Designing a minibinder against an SMP domain-containing protein

The target is an SMP domain-containing protein from Pentapetalae, a group of flowering plants; this sequence may represent just one domain: MSQEQPQRPQANQFPEATENHASDPGLVLDKNAITIGEALETSALTRAGDKPLDQSDAAAIQAAEMRATGKNQTEPGGLGAMAQSAATRNTRTMPLQKTTLADVVSGAREKLGADKAVTREDAERVIGAELRNKDDMKTTPGGVAGSMAAAATLNQKTKSG

The starting binder has 63 residues: MEKIDFKKYSKKQLINSIRILLAGFIALVEDEGSSLEEIFEEFIEASYAIKLILEEIKKQEKQ

Backbone model:
Amino acid sequence: MSQEQPQRPQANQFPEATENHASDPGLVLDKNAITIGEALETSALTRAGDKPLDQSDAAAIQAAEMRATGKNQTEPGGLGAMAQSAATRNTRTMPLQKTTLADVVSGAREKLGADKAVTREDAERVIGAELRNKDDMKTTPGGVAGSMAAAATLNQKTKSG
Amino acid sequence: MEKIDFKKYSKKQLINSIRILLAGFIALVEDEGSSLEEIFEEFIEASYAIKLILEEIKKQEKQ
């Protein structure tokens, strides 16, 4: 009667090599994968970070936040709302007092409601958002879309290695 | 640059920032629309950021 209850506690169900593992690169890569928050924060370290935040930056940040949270709208009082407010105020602010991209994205990992590894689709959505607000149809080097694209490329390489 | 307190980040996070900066710079260099002036200025900025990050990593390793 009693035999073959495979679900006994104390079974060796704890991860062995297969679960922790070299044989499932997604799990290992998730520990080392670059997150949306990290990509956003790194855009503060480029020349783009020192520039006044504009509407294209705000759109890109809103898209990144929505990808990070899995929601189809920005969070009230969240990073995207802060970016949109800054972009709007900057249109009427003296140049030396404008809020920069770096001012908003510094600490993004703490300001996002959730975070996740950057995927190629995430980067494509952020690029599209930034471009819809750019007359020259070119992303800003080192900016939000550029940092997301770099992160996605790096995460893709790590999967293949 | 001074707006980011690197001491709050782990070595892993600091390395990830270096990786992003380097990959972004390579993309800039490979973009046919990039001018030499644009590449030069971005190199200077990225290099300075990486230097600061590496200095922080060294500090953390001594502790």

The site is largely helical. It includes the target's K31 to D50 stretch, D103 and R109, and a patch from P141 to T158. The binder faces it with an N-terminal loop and two helices. All structures and binding effects here are computed, with no experimental measurements behind them. Each variant is built on the best design so far, called the template, and replacements always refer to the binder.

1. Variant K3I/E45W is predicted to be roughly affinity-preserving. The loop's K3 gives up a salt bridge to target D103. On helix 2, W45 keeps touching target T46 and R47 and removes a negative charge near target D50. A loss and a gain may cancel, or both may be minor. The starting design remains the template.

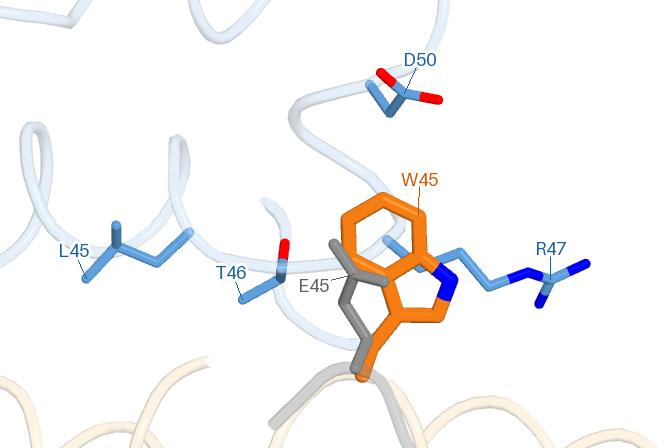
E45W beside target L45, T46, R47 and D50, with the old side chain gray, the new one orange and target residues blue. Only one of the repeated predictions is pictured each time, with dashes for its possible hydrogen bonds; the description keeps to bonds found in a majority of the models.

2. F6V/N16L/S17Q/G24W is expected to weaken the complex greatly. V6 no longer reaches target L45, and L16 loses the hydrogen bond to target E38, although Q17 bonds to that residue's backbone and to target T42. W24 puts a large ring against target T46, P141, G142 and G146 where helix 1 had no side chain. The binder shifts, possibly to make room, and the template is unchanged.

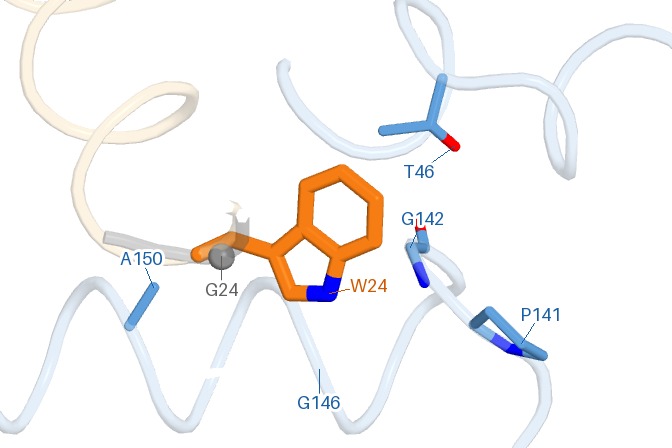
G24W with target T46, P141, G142, G146 and A150.

3. What S34M/E41F/E42L produces is much weaker predicted binding. Position 34 makes no lasting contact either way. F41 still lies against target R47, but L42 loses both packing and a salt bridge with it. Removing two acids beside this arginine is a plausible cause, and none of the replacements is kept.

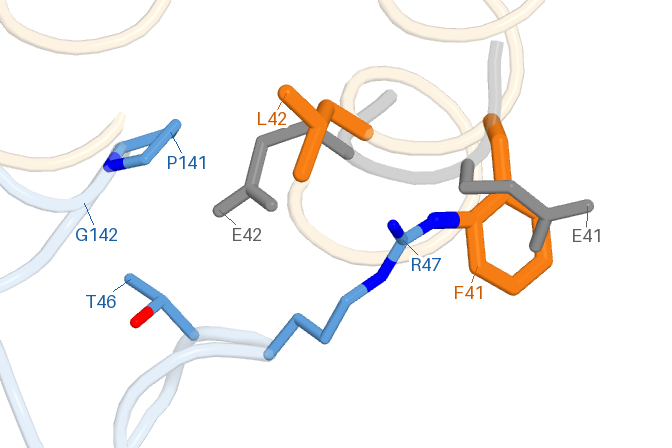
E41F and E42L near target T46, R47, P141 and G142.

4. Set against the template, I4V/Q13L has superior modelled binding. The smaller V4 keeps target L45 but leaves A44. On helix 1, L13 trades a hydrogen bond to target R109 for packing on target E38 and R109, probably using the carbon stems of those charged side chains. Binder K12 also gains a salt bridge to target E38, while binder Y9 loses target E41. This becomes the template.

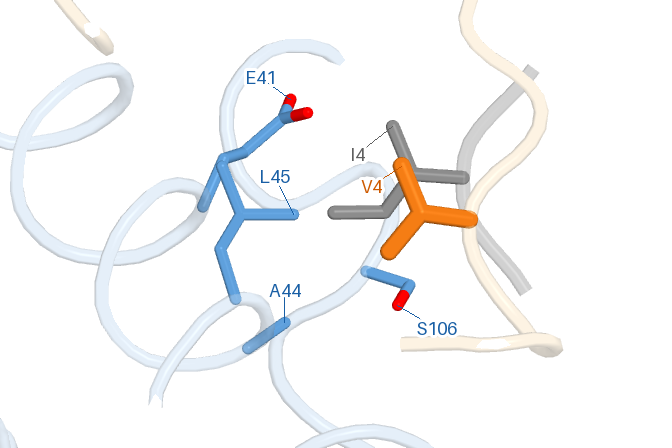
I4V near target E41, A44, L45 and S106.

5. Variant L21M/E41D is predicted to be strongly affinity-lowering. M21 touches target T42 and L45 just as leucine does, but the shorter D41 loses hold of target R47. The binder's links to target D103 and P141 also weaken. Flexible methionine may seat helix 1 less well than branched leucine, though this pair cannot separate the causes. The template stays.

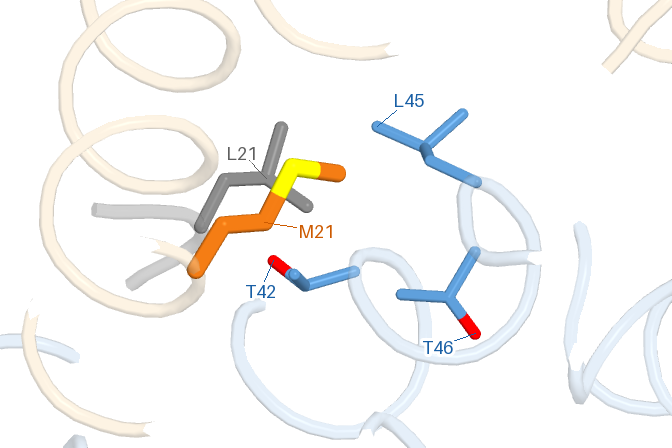
L21M against target T42, L45 and T46.

6. M1L/E41D/A46I is expected to strengthen the complex. L1 retains methionine's packing on target L45 and backbone hydrogen bond to target D50, while I46 has no steady partner. This time D41 forms a salt bridge with target R47, as binder E42 loses its own. The contacts hardly explain the gain, but aspartate is evidently acceptable here, which casts suspicion on L21M in variant 5. All three replacements carry forward.

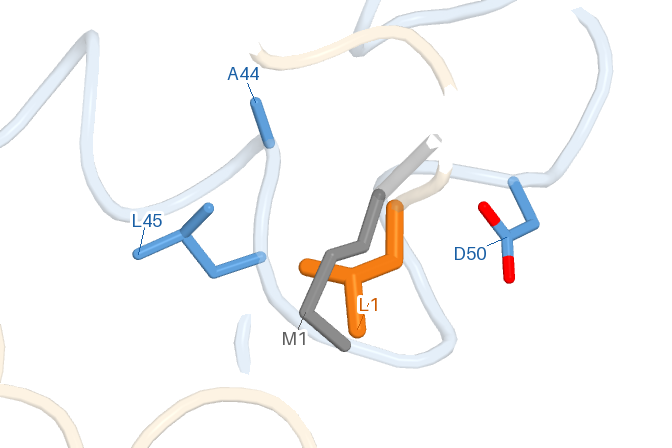
M1L beside target A44, L45 and D50.

7. Y9M/S10T/F40T/E45Q produces tighter predicted binding. Positions 9 and 10 only graze the target, and position 40 stays clear of it. Q45 swaps an acid near target D50 for a neutral amide, which hydrogen-bonds to D50 and to the backbone of target L45 and T46. Turning repulsion into bonding is the likeliest explanation, although it is not tested alone. This is the new template.

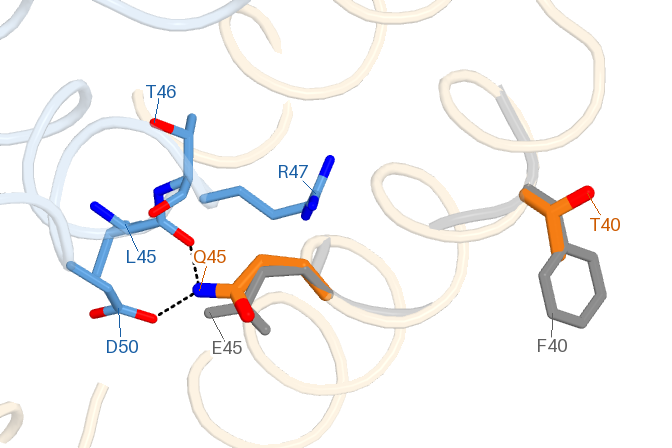
E45Q and F40T, shown with target L45, T46, R47 and D50.

8. Compared with the template, L1F/K12G/L13I/D41E is about indistinguishable in computed binding. F1 and I13 keep most of the packing at their positions. Yet G12 drops every contact, including the salt bridge to target E38, and E41 touches target R47 without a salt bridge. Neither bridge appears essential. The template is retained.

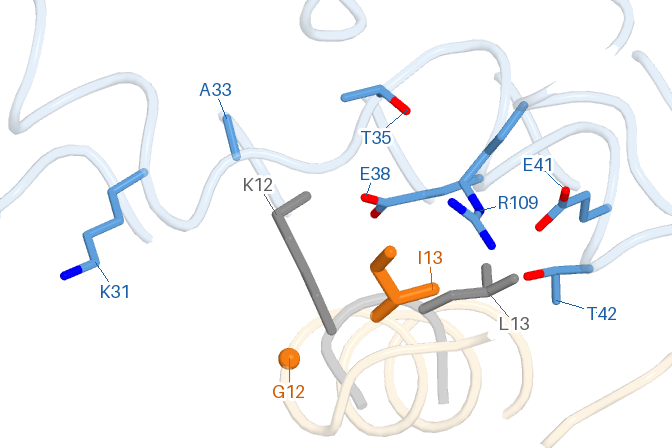
L13I and K12G near target K31, A33, E38, E41 and R109.

9. Variant F6W/R19P is predicted to be affinity-lowering. The larger W6 only brushes target L45, and the binder's loop loses its bonds to target D50 and D103. P19 touches target L154 but gives up arginine's packing on target I34 and hydrogen bond to target T158. Proline also lacks a backbone NH and may distort helix 1. Neither is adopted.

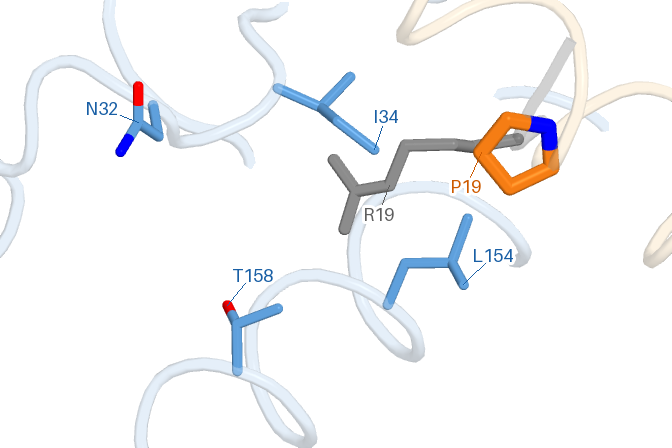
R19P with target N32, I34, L154 and T158.

10. L1W/I20Y/E42S/Q45H is expected to weaken the complex severely. No reliable binding arrangement emerges, so only the old contacts offer clues. In the template, I20 nestles among target I34, A39, T42, S147 and A151, where tyrosine may be too bulky. The bonding glutamine at binder position 45 is also gone. The template stands.

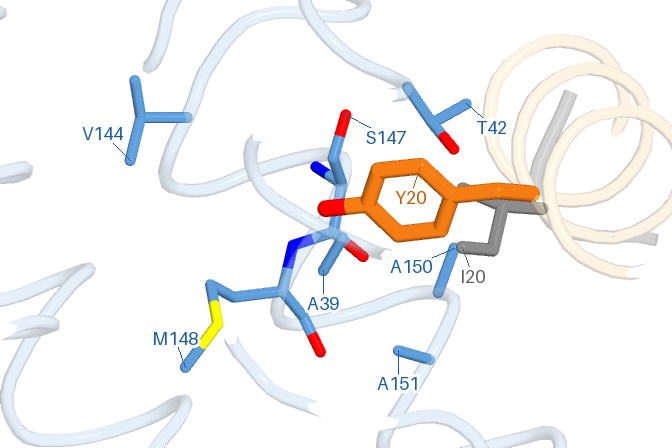
I20Y, overlaid on the template's pose, among target A39, T42, S147, A150 and A151.

11. What V4L/M9Q/L21A/E42D produces is far weaker predicted binding, again without a dependable placement. Alanine is probably too short to supply L21's packing on target T42 and L45. The binder's contacts from position 4 to target L45 and from position 42 to target R47 may suffer too. Nothing carries forward.

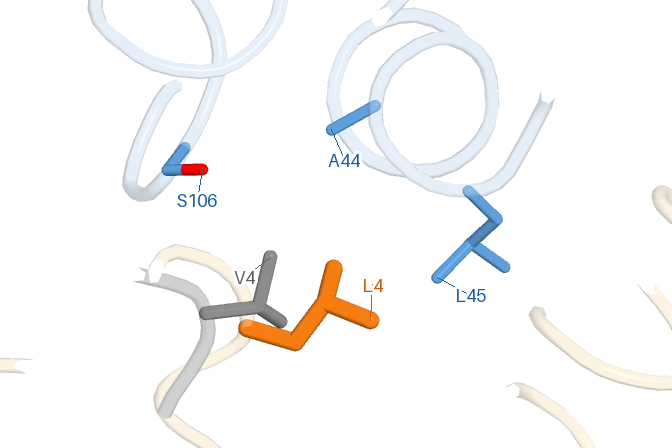
V4L near target A44, L45 and S106.

12. Set against the template, D41E/Q45R has much the same modelled binding. R45 keeps the hydrogen bonds to the backbone of target L45 and T46 and adds a salt bridge to target D50. Meanwhile, E41 lacks aspartate's bridge to target R47, and binder L1 loses its bond to D50. Arginine seems a workable alternative to glutamine, but the template stays.

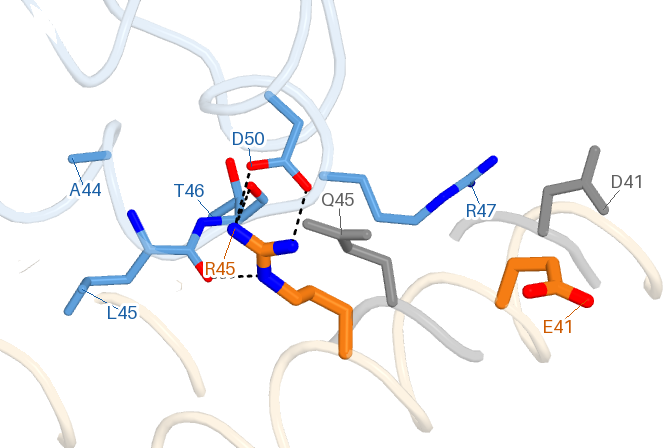
Q45R and D41E beside target L45, T46, R47 and D50.

13. Variant L1Y/T10Y/I20E/D41E is predicted to be sharply affinity-lowering. The binder cannot be placed with confidence. D41E is tolerated in variants 8 and 12, and position 10 is peripheral, so the main suspect is I20E, which would bury a charge in a largely nonpolar hollow. The template is kept.

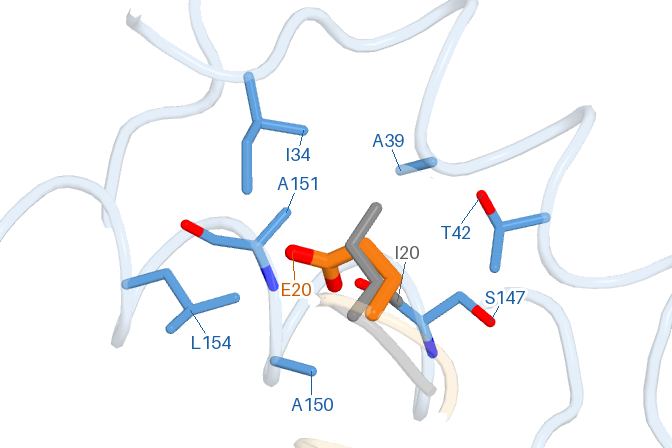
I20E, superimposed on the template's pose, with target I34, A39, T42, S147 and A151.

14. L1K/K3M/F6V/I53Q is expected to weaken the complex greatly. K1, M3 and V6 all lose their target contacts, and binder V4 leaves target L45 as well. Binder Q53 and A49 now touch L45, apparently without compensating. Since variant 1 tolerates losing K3, the lost hydrophobic cover from the loop is the likelier problem. The template is unchanged.

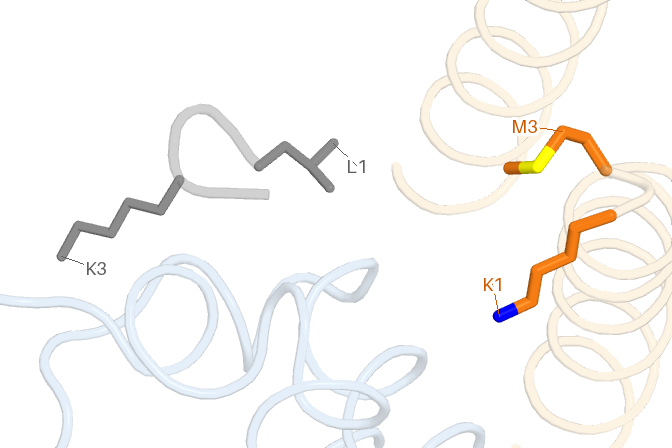
L1K and K3M, with the old binder overlaid on the new pose and no target residue near enough to draw.

15. L13M/A23L/G24H/A49R produces weaker predicted binding. M13 keeps leucine's partners, and the others add contacts: L23 with target A150 and T153, H24 with target G142, G146 and S147, and R49 through a salt bridge to target D50. However, binder N16 loses target E38 and binder R19 loses target I34. Extra bulk at 23 and 24 may lever helix 1 out of place. These replacements are dropped.

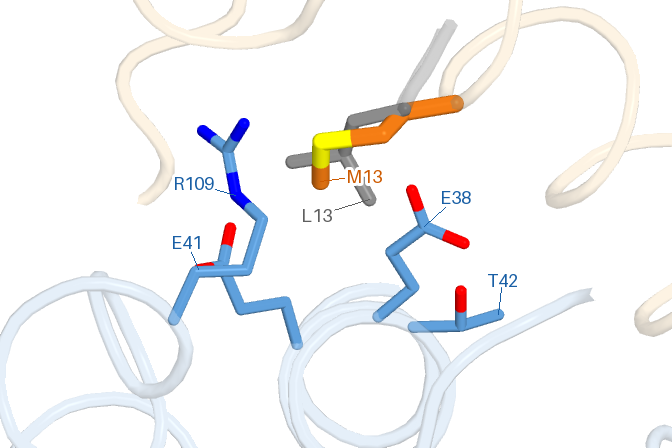
L13M beside target E38, E41, T42 and R109.

16. Compared with the template, R19D/I20F/E38M/D41T has far inferior computed binding, and no trustworthy complex forms. F20 may overfill isoleucine's hollow, D19 is probably too short to reach target T158, and T41 cannot form a salt bridge with target R47. The binder's E38 only grazes R47 to begin with. The template stays.

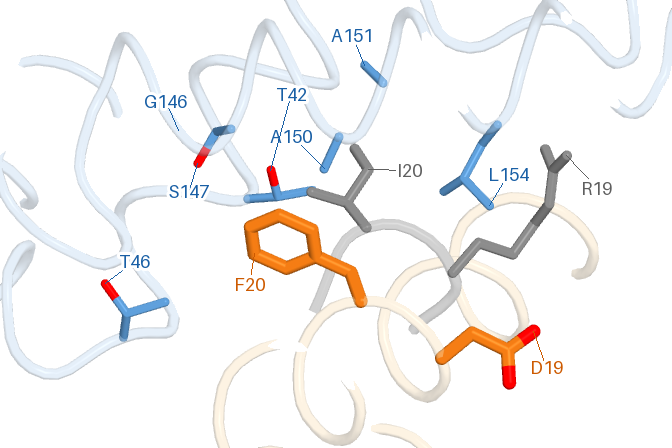
I20F and R19D near target T42, S147, A150, A151 and L154.

The best design is variant 7, which combines M1L, I4V, Y9M, S10T, Q13L, F40T, E41D, E45Q and A46I. Its interface is confidently modelled, and its predicted binding is far better than the starting design's: LEKVDFKKMTKKLLINSIRILLAGFIALVEDEGSSLEEITDEFIQISYAIKLILEEIKKQEKQ

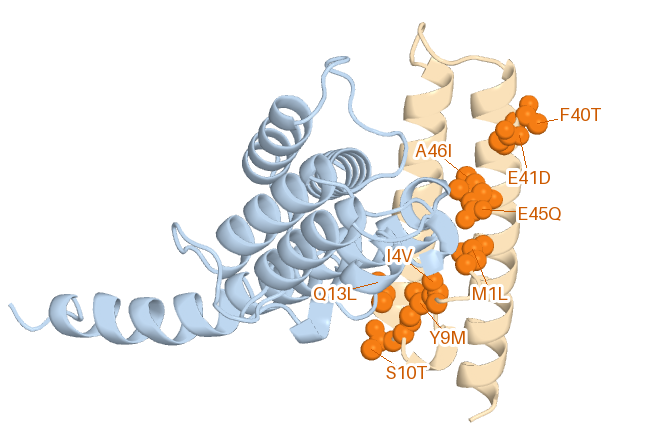
The final complex, with the target pale blue, the binder pale orange and side chains that differ from the start as orange spheres.

So what does this target want? Every variant combines replacements, so individual preferences are inferences. The predictions favor medium, branched hydrophobic side chains on helix 1: I20 in the hollow around target A39 and S147, L21 against target T42 and L45, and L13 along target E38 and R109. They also favor covering target L45 with the loop's L1, V4 and F6.

Around that core, the models favor keeping binder N16, S17 and R19 to hydrogen-bond with target E38, T42 and T158, respectively. Helix 2 does best with acids at 41 and 42 facing target R47, and a hydrogen-bond donor such as glutamine or arginine at 45 facing target D50. The salt bridges from binder K3 and K12 look dispensable.

The predictions argue against rings or charge at binder position 20, bulk at 24, proline in helix 1, and replacing L21 or F6. Extra contacts seem of little use if they unseat the existing ones.